User: The target is a RICIN domain-containing protein from Micromonosporaceae, possibly just one domain of it.
Its sequence is: MGSGRCVDVPGFSTTSGTQLDLWDCNGGGNQSWNWAANKQVQIYGTKCMTVGGTGTTAGDPVVIADCTGAAAQQWDLNADQTVTSVANPALCLDASGGGTGNGTAVDVWYCNGGTHQAWTRG
The starting design, an 86-residue minibinder, is: MLEKLEKMTPEEITSFAFRQGRNIAIAAKKEGRELTADEKELRRIAKKYVKAMDLPKEEREKLLHEPEEFKKDRKIMIRILAKVLQ
What is the site like?

Expert: It spans strands and loops, with nonpolar surface at P89, A90, Y110 and C111 and polar groups at D80, N88 and N112. The binder meets it mainly through helix 2, with help from helix 3. All structures and binding changes here are computed, not measured. Each design is compared with the template, the best design so far.

User: What do I26Y and R60K do to the binder?

Expert: Predicted binding is far weaker. I26 in helix 2 rests against target A79 and D80, while R60 in helix 4 only grazes target W109. The mutant cannot be placed reliably. Tyrosine may be too bulky here, but neither mutation is tested alone.

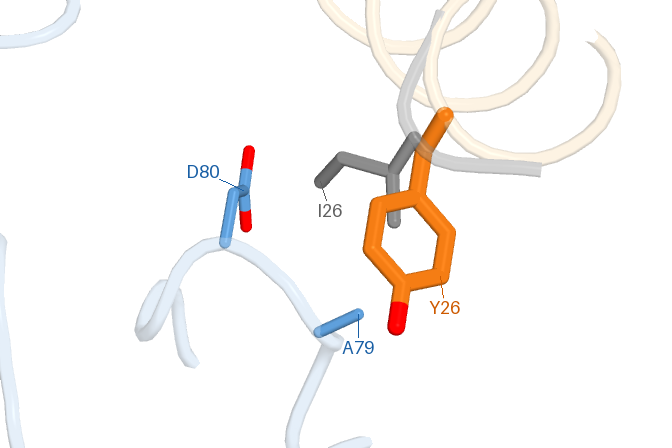
I26Y is shown near target A79 and D80, with the old side chain gray, the new one orange and target residues blue. Throughout, dashed lines are the polar contacts of just the one model drawn; the text counts only contacts that most of the models share.

User: How about F18S?

Expert: It is expected to reduce affinity. The F18 ring in helix 2 covers target N112 and G113. The serine design has no dependable pose, but such a small side chain probably leaves that loop uncovered.

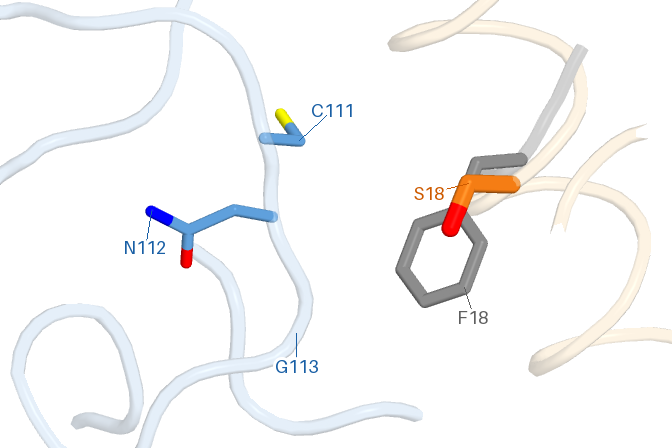
F18S appears beside target C111, N112 and G113.

User: And E68K?

Expert: Predicted binding is essentially unchanged, and the template stays. Neither side chain at this helix 5 position keeps contact with the target, which probably explains why reversing the charge matters little.

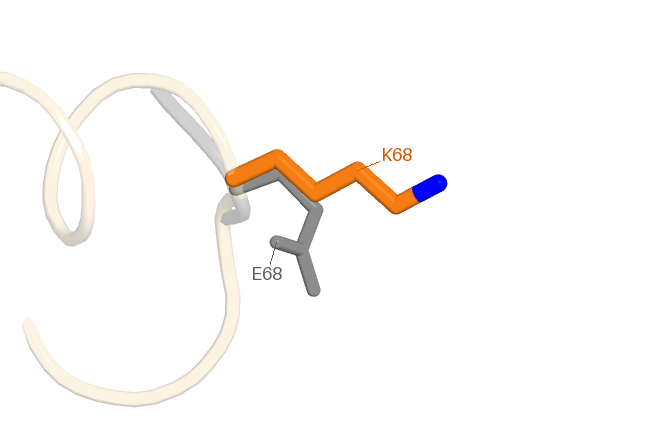
E68K is shown with no target residue close enough to draw.

User: What if F18T, I26L and V50F are combined?

Expert: Together they are predicted to diminish binding sharply. Binder F18 and helix 3's V50 both touch target N112, and I26 meets target A79 and D80. Reshaping all three may spoil the fit, though the new contacts are uncertain.

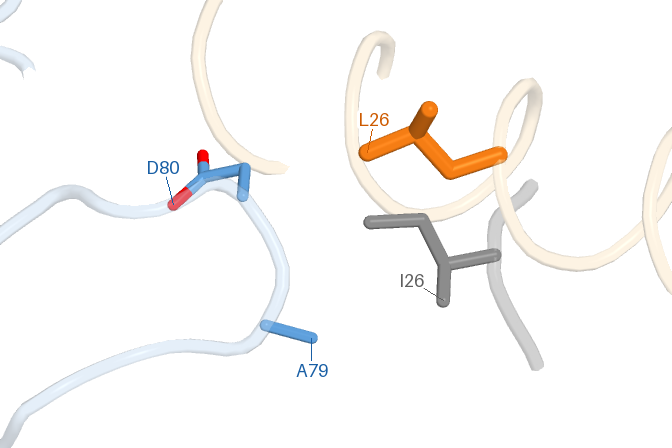
I26L is drawn with target A79 and D80.

User: What does E12F do?

Expert: It is expected to reduce affinity greatly. E12 in helix 2 hydrogen-bonds to target N88 and lies against A90. No clear pose emerges for the mutant, but phenylalanine cannot make that bond, and its ring may crowd the loop.

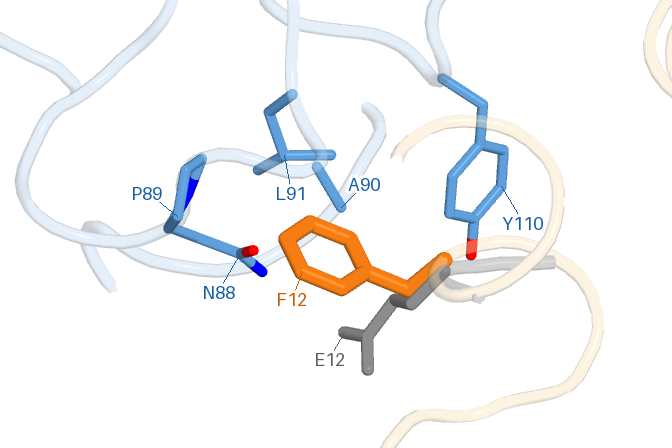
E12F is laid onto the template's pose, near target N88, P89, A90 and Y110.

User: How does E11D with E12N fare?

Expert: Predicted binding is much weaker, with no trustworthy placement. In the template, helix 2's E11 leans on target Y110 while E12 reaches target N88. Both replacements are polar but shorter, so they may fall short of these partners.

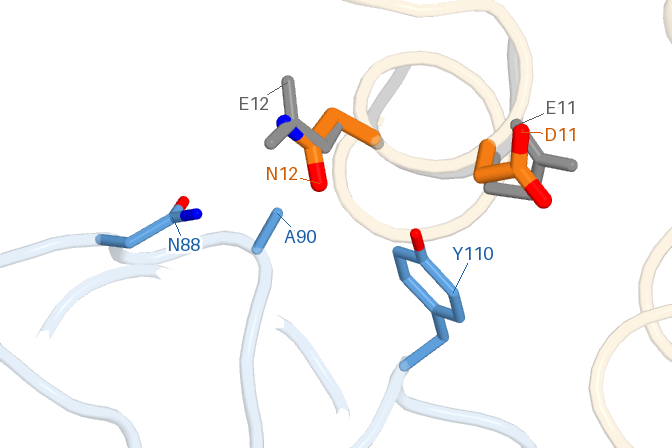
E12N and E11D are shown with target N88, A90 and Y110.

User: What about E11D, F16A and N23R?

Expert: This design is predicted to diminish binding severely. Along helix 2, E11 contacts target Y110, F16 sits on target P89, and N23 brushes target N78. Losing a ring against proline, often a favorable pairing, could contribute, but the mutant's pose is unresolved and the three effects cannot be separated.

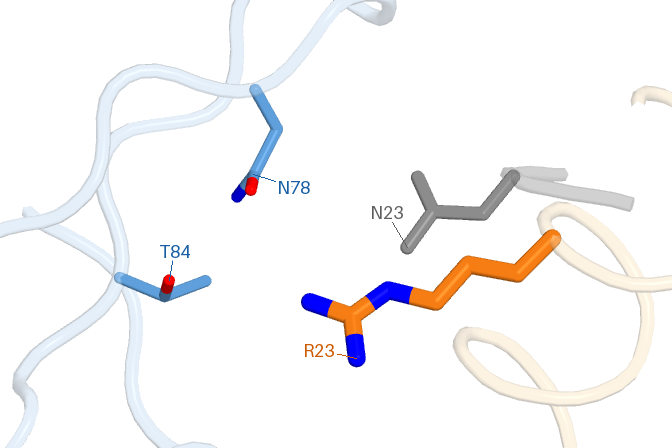
N23R appears near target N78 and T84.

User: And S15A with R19L?

Expert: The pair is expected to enhance affinity, and this design becomes the template. In helix 2, S15 hydrogen-bonds to the backbone of target A90 and C111; alanine gives up those bonds but still nestles against Y110 and C111. R19 forms a salt bridge with target D80 and a hydrogen bond with T82, whereas leucine simply lies against T82, T84 and C111.

Elsewhere, binder F16 gains contact with target A90, binder N23 gains hydrogen bonds to the backbone of target A79 and D80, and binder M53 loses its backbone bond to target W109. Nonpolar side chains may suit this patch because burying polar groups means stripping away their water, though neither mutation can be credited alone.

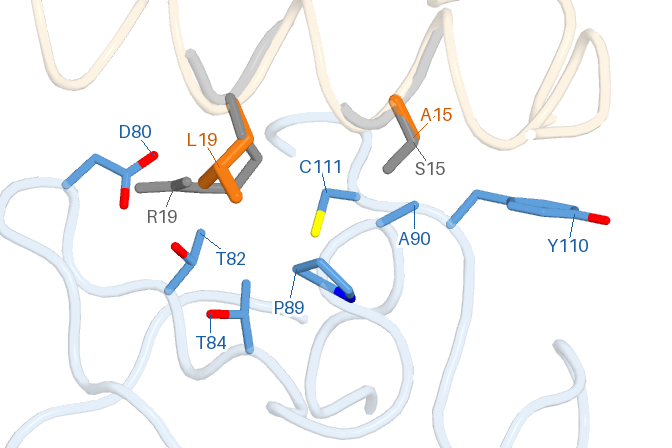
R19L and S15A are drawn among target D80, T82, T84, A90, Y110 and C111.

User: What happens with L19Q and E58G?

Expert: Predicted binding is weaker. Glutamine keeps leucine's contacts and adds hydrogen bonds to target D80 and T82, but binder N23 loses its hold on target A79 and D80. Position 58 has no lasting target contact either way, although glycine could loosen helix 4. The new bonds apparently do not repay the costs.

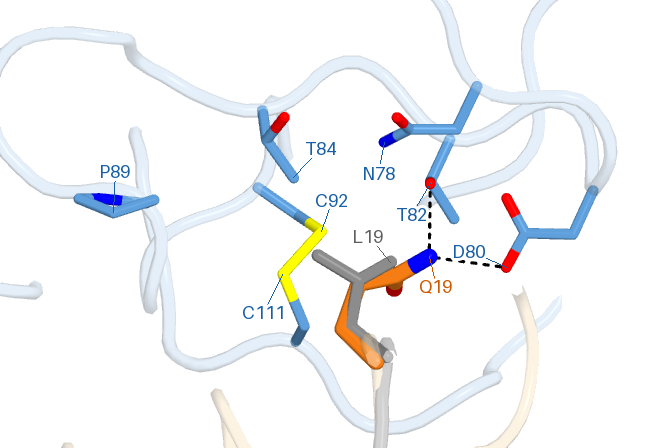
L19Q is shown with target D80, T82, T84 and C111.

User: What is the effect of N23L?

Expert: It is predicted to boost binding and is carried forward. Asparagine's hydrogen bonds to the backbone of target A79 and D80 give way to leucine packing across N78, A79 and D80, while binder L19 loses touch with target T82 and T84. Leucine may cover this stretch at a lower cost in displaced water, and it generally favors a helix more than asparagine does.

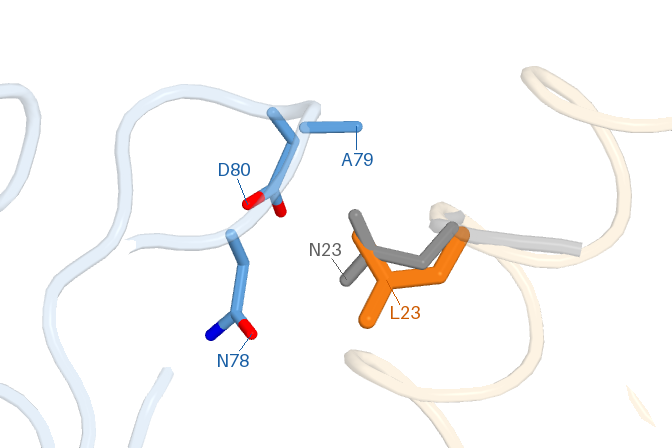
N23L appears beside target N78, A79 and D80.

User: How about F18Y, V50I and P67S?

Expert: Predicted binding is stronger, so all three enter the template. Tyrosine keeps the ring's contact with target N112, though not with G113, and isoleucine meets N112 as valine does. Position 67, in a binder loop, makes no steady contact before or after. These contacts do not explain the gain or single out a mutation.

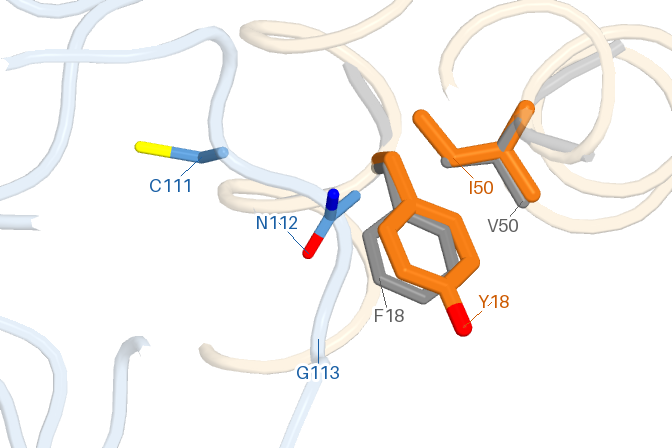
F18Y and V50I are drawn near target C111, N112 and G113.

User: And E11R?

Expert: It is expected to reduce affinity. Glutamate and arginine both lie against target Y110, so the contacts offer no clear reason. One possibility is that a positive charge is less welcome near the start of helix 2, where acidic residues tend to be stabilizing.

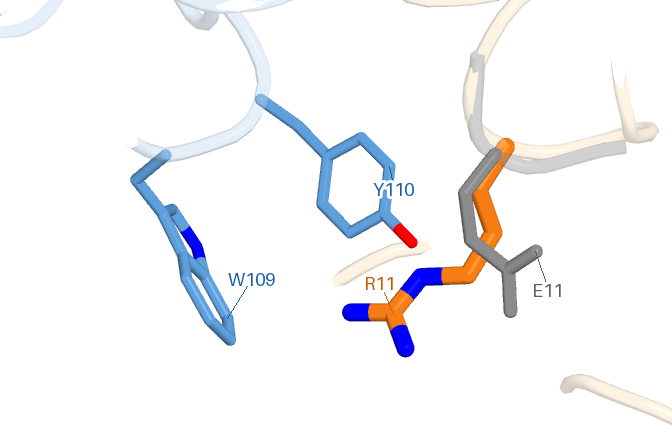
E11R is shown next to target W109 and Y110.

User: What do E11Y, E12Q and R22Q do together?

Expert: Predicted binding is far weaker, and the binder's position becomes uncertain. In the template, E11 touches target Y110, E12 bonds to target N88, and helix 2's R22 forms a salt bridge with target D80. All three charges disappear, and losing the salt bridge is one plausible cost.

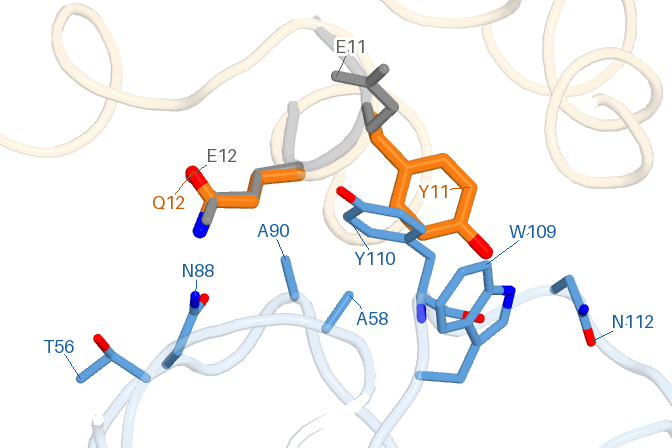
E11Y and E12Q are laid onto the template's pose, near target N88, A90, W109 and Y110.

User: What about F16K with Y18H?

Expert: They are predicted to diminish binding greatly. Binder F16 covers target P89 and A90, which lysine hardly reaches. Binder Y18 rests on target N112, whereas histidine only skims N112 and G113. Binder R22 picks up contact with target G113, but that seemingly cannot replace the packing of the larger rings.

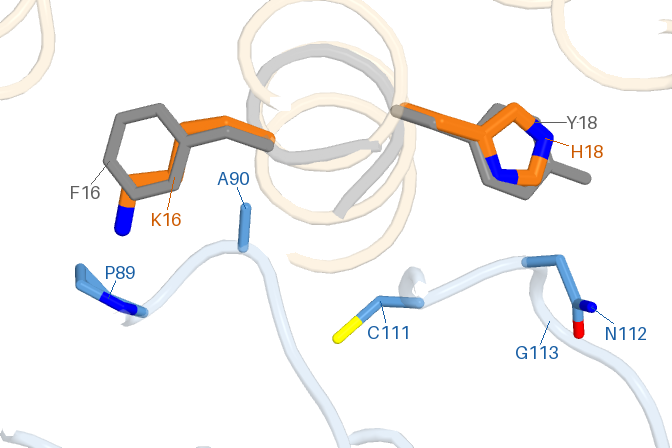
F16K and Y18H appear with target P89, A90, N112 and G113.

User: How does Y18N with I26F compare?

Expert: Predicted binding is weaker. Asparagine trades tyrosine's packing against target N112 for glancing contact with C111 and N112. Phenylalanine, despite its size, fails to keep isoleucine's contact with target A79 and D80, and binder R22 stops packing against D80. Lost coverage at either position could be responsible.

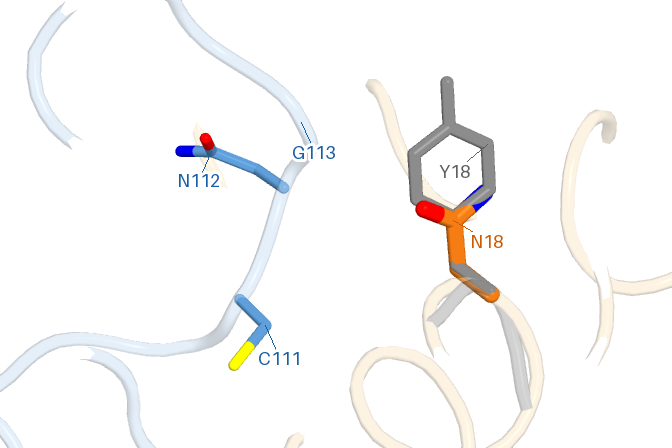
Y18N is drawn beside target C111, N112 and G113.

User: What happens with F16V and D54A?

Expert: These mutations are expected to reduce affinity sharply, and no reliable pose results. Valine removes the ring that covers target P89 and A90. D54 in helix 3 hydrogen-bonds to target N112 in the starting design but only brushes it in this template. Either change could contribute.

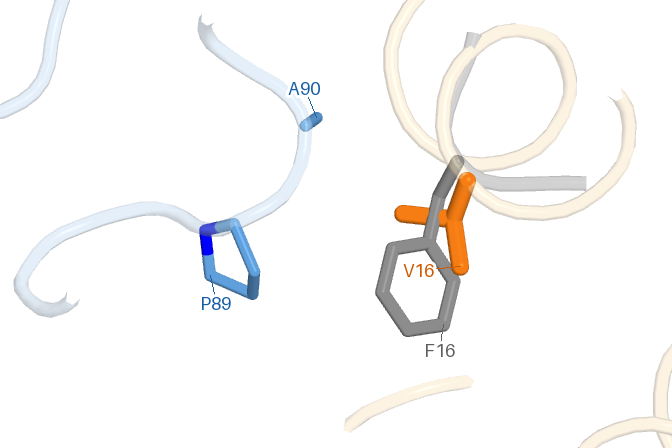
F16V is shown near target P89 and A90.

User: And A15G with R60E?

Expert: Predicted binding is much weaker. Binder A15 fits against target Y110 and C111, while glycine scarcely meets C111. Position 60 loses its faint contact with target W109. New contacts form between binder M8, L19 and R22 and target A90, T82 and G113, respectively, without making up the difference. Glycine probably leaves a gap and loosens helix 2, though R60E may share the blame.

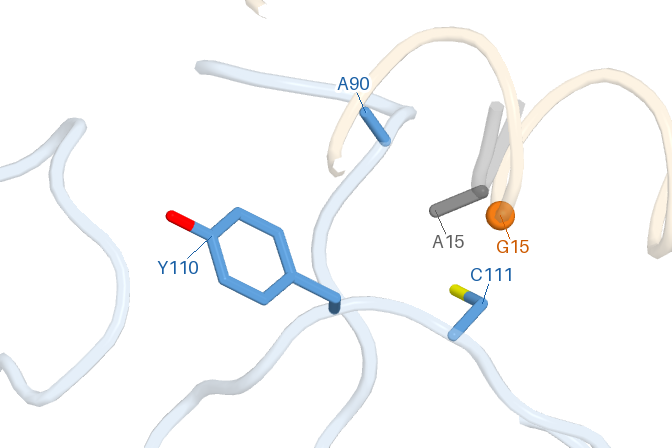
A15G appears with target A90, Y110 and C111.

User: What about F16V with I50V?

Expert: This pair is predicted to diminish binding. Binder V16 keeps contact with target A90 but loses P89, V50 still touches target N112, and binder A15 gains contact with A90. Uncovering P89 is a likely cost. The drop is smaller than with F16V and D54A, hinting that binder D54 matters more than its light contact suggests.

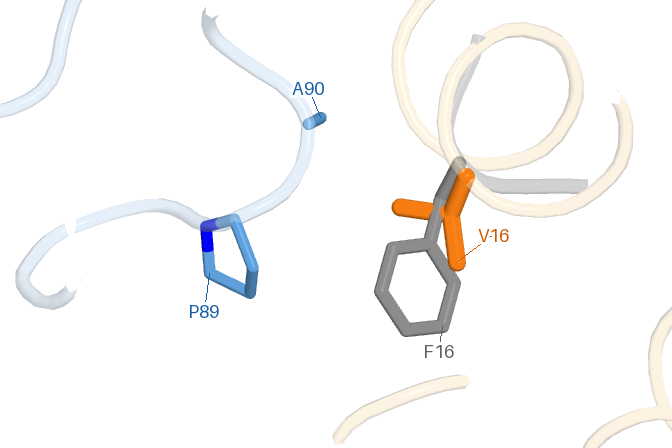
F16V is drawn against target P89 and A90.

User: Which design is best overall?

Expert: The one carrying S15A, F18Y, R19L, N23L, V50I and P67S, whose predicted binding is far stronger than the starting design's and whose interface is modelled with confidence.
Its sequence is: MLEKLEKMTPEEITAFAYLQGRLIAIAAKKEGRELTADEKELRRIAKKYIKAMDLPKEEREKLLHESEEFKKDRKIMIRILAKVLQ

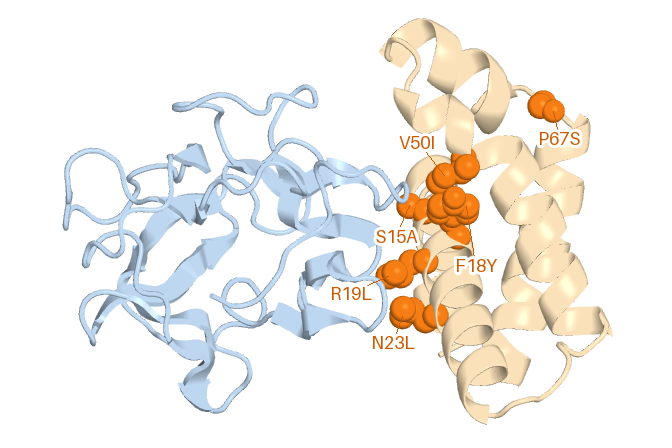
The final complex is shown with the target pale blue, the binder pale orange and the side chains that differ from the start as orange spheres.

User: So what does this target want from a binder?

Expert: The predictions favor a helix 2 face that is largely nonpolar, with a few charged partners. Alanine at 15 fits against target Y110 and C111, leucine at 19 meets C111, and leucine at 23 and isoleucine at 26 cover the target's A79 and D80. Large aromatic rings are favored at 16, over target P89 and A90, and at 18, over N112. From helix 3, I50 and M53 add contact with target N112 and Y110.

Around that core, the predictions favor glutamate at 11 against target Y110, glutamate at 12 bonding to N88, and arginine at 22 pairing with D80. They disfavor arginine at 11, phenylalanine at 12 and serine at 18. Less certainly, because these mutations come in combinations, they also argue against shortening the glutamates, removing the ring at 16, or placing glycine at 15 or an aromatic residue at 26. In the middle of this site, close nonpolar fit appears to do more for predicted binding than extra hydrogen bonds.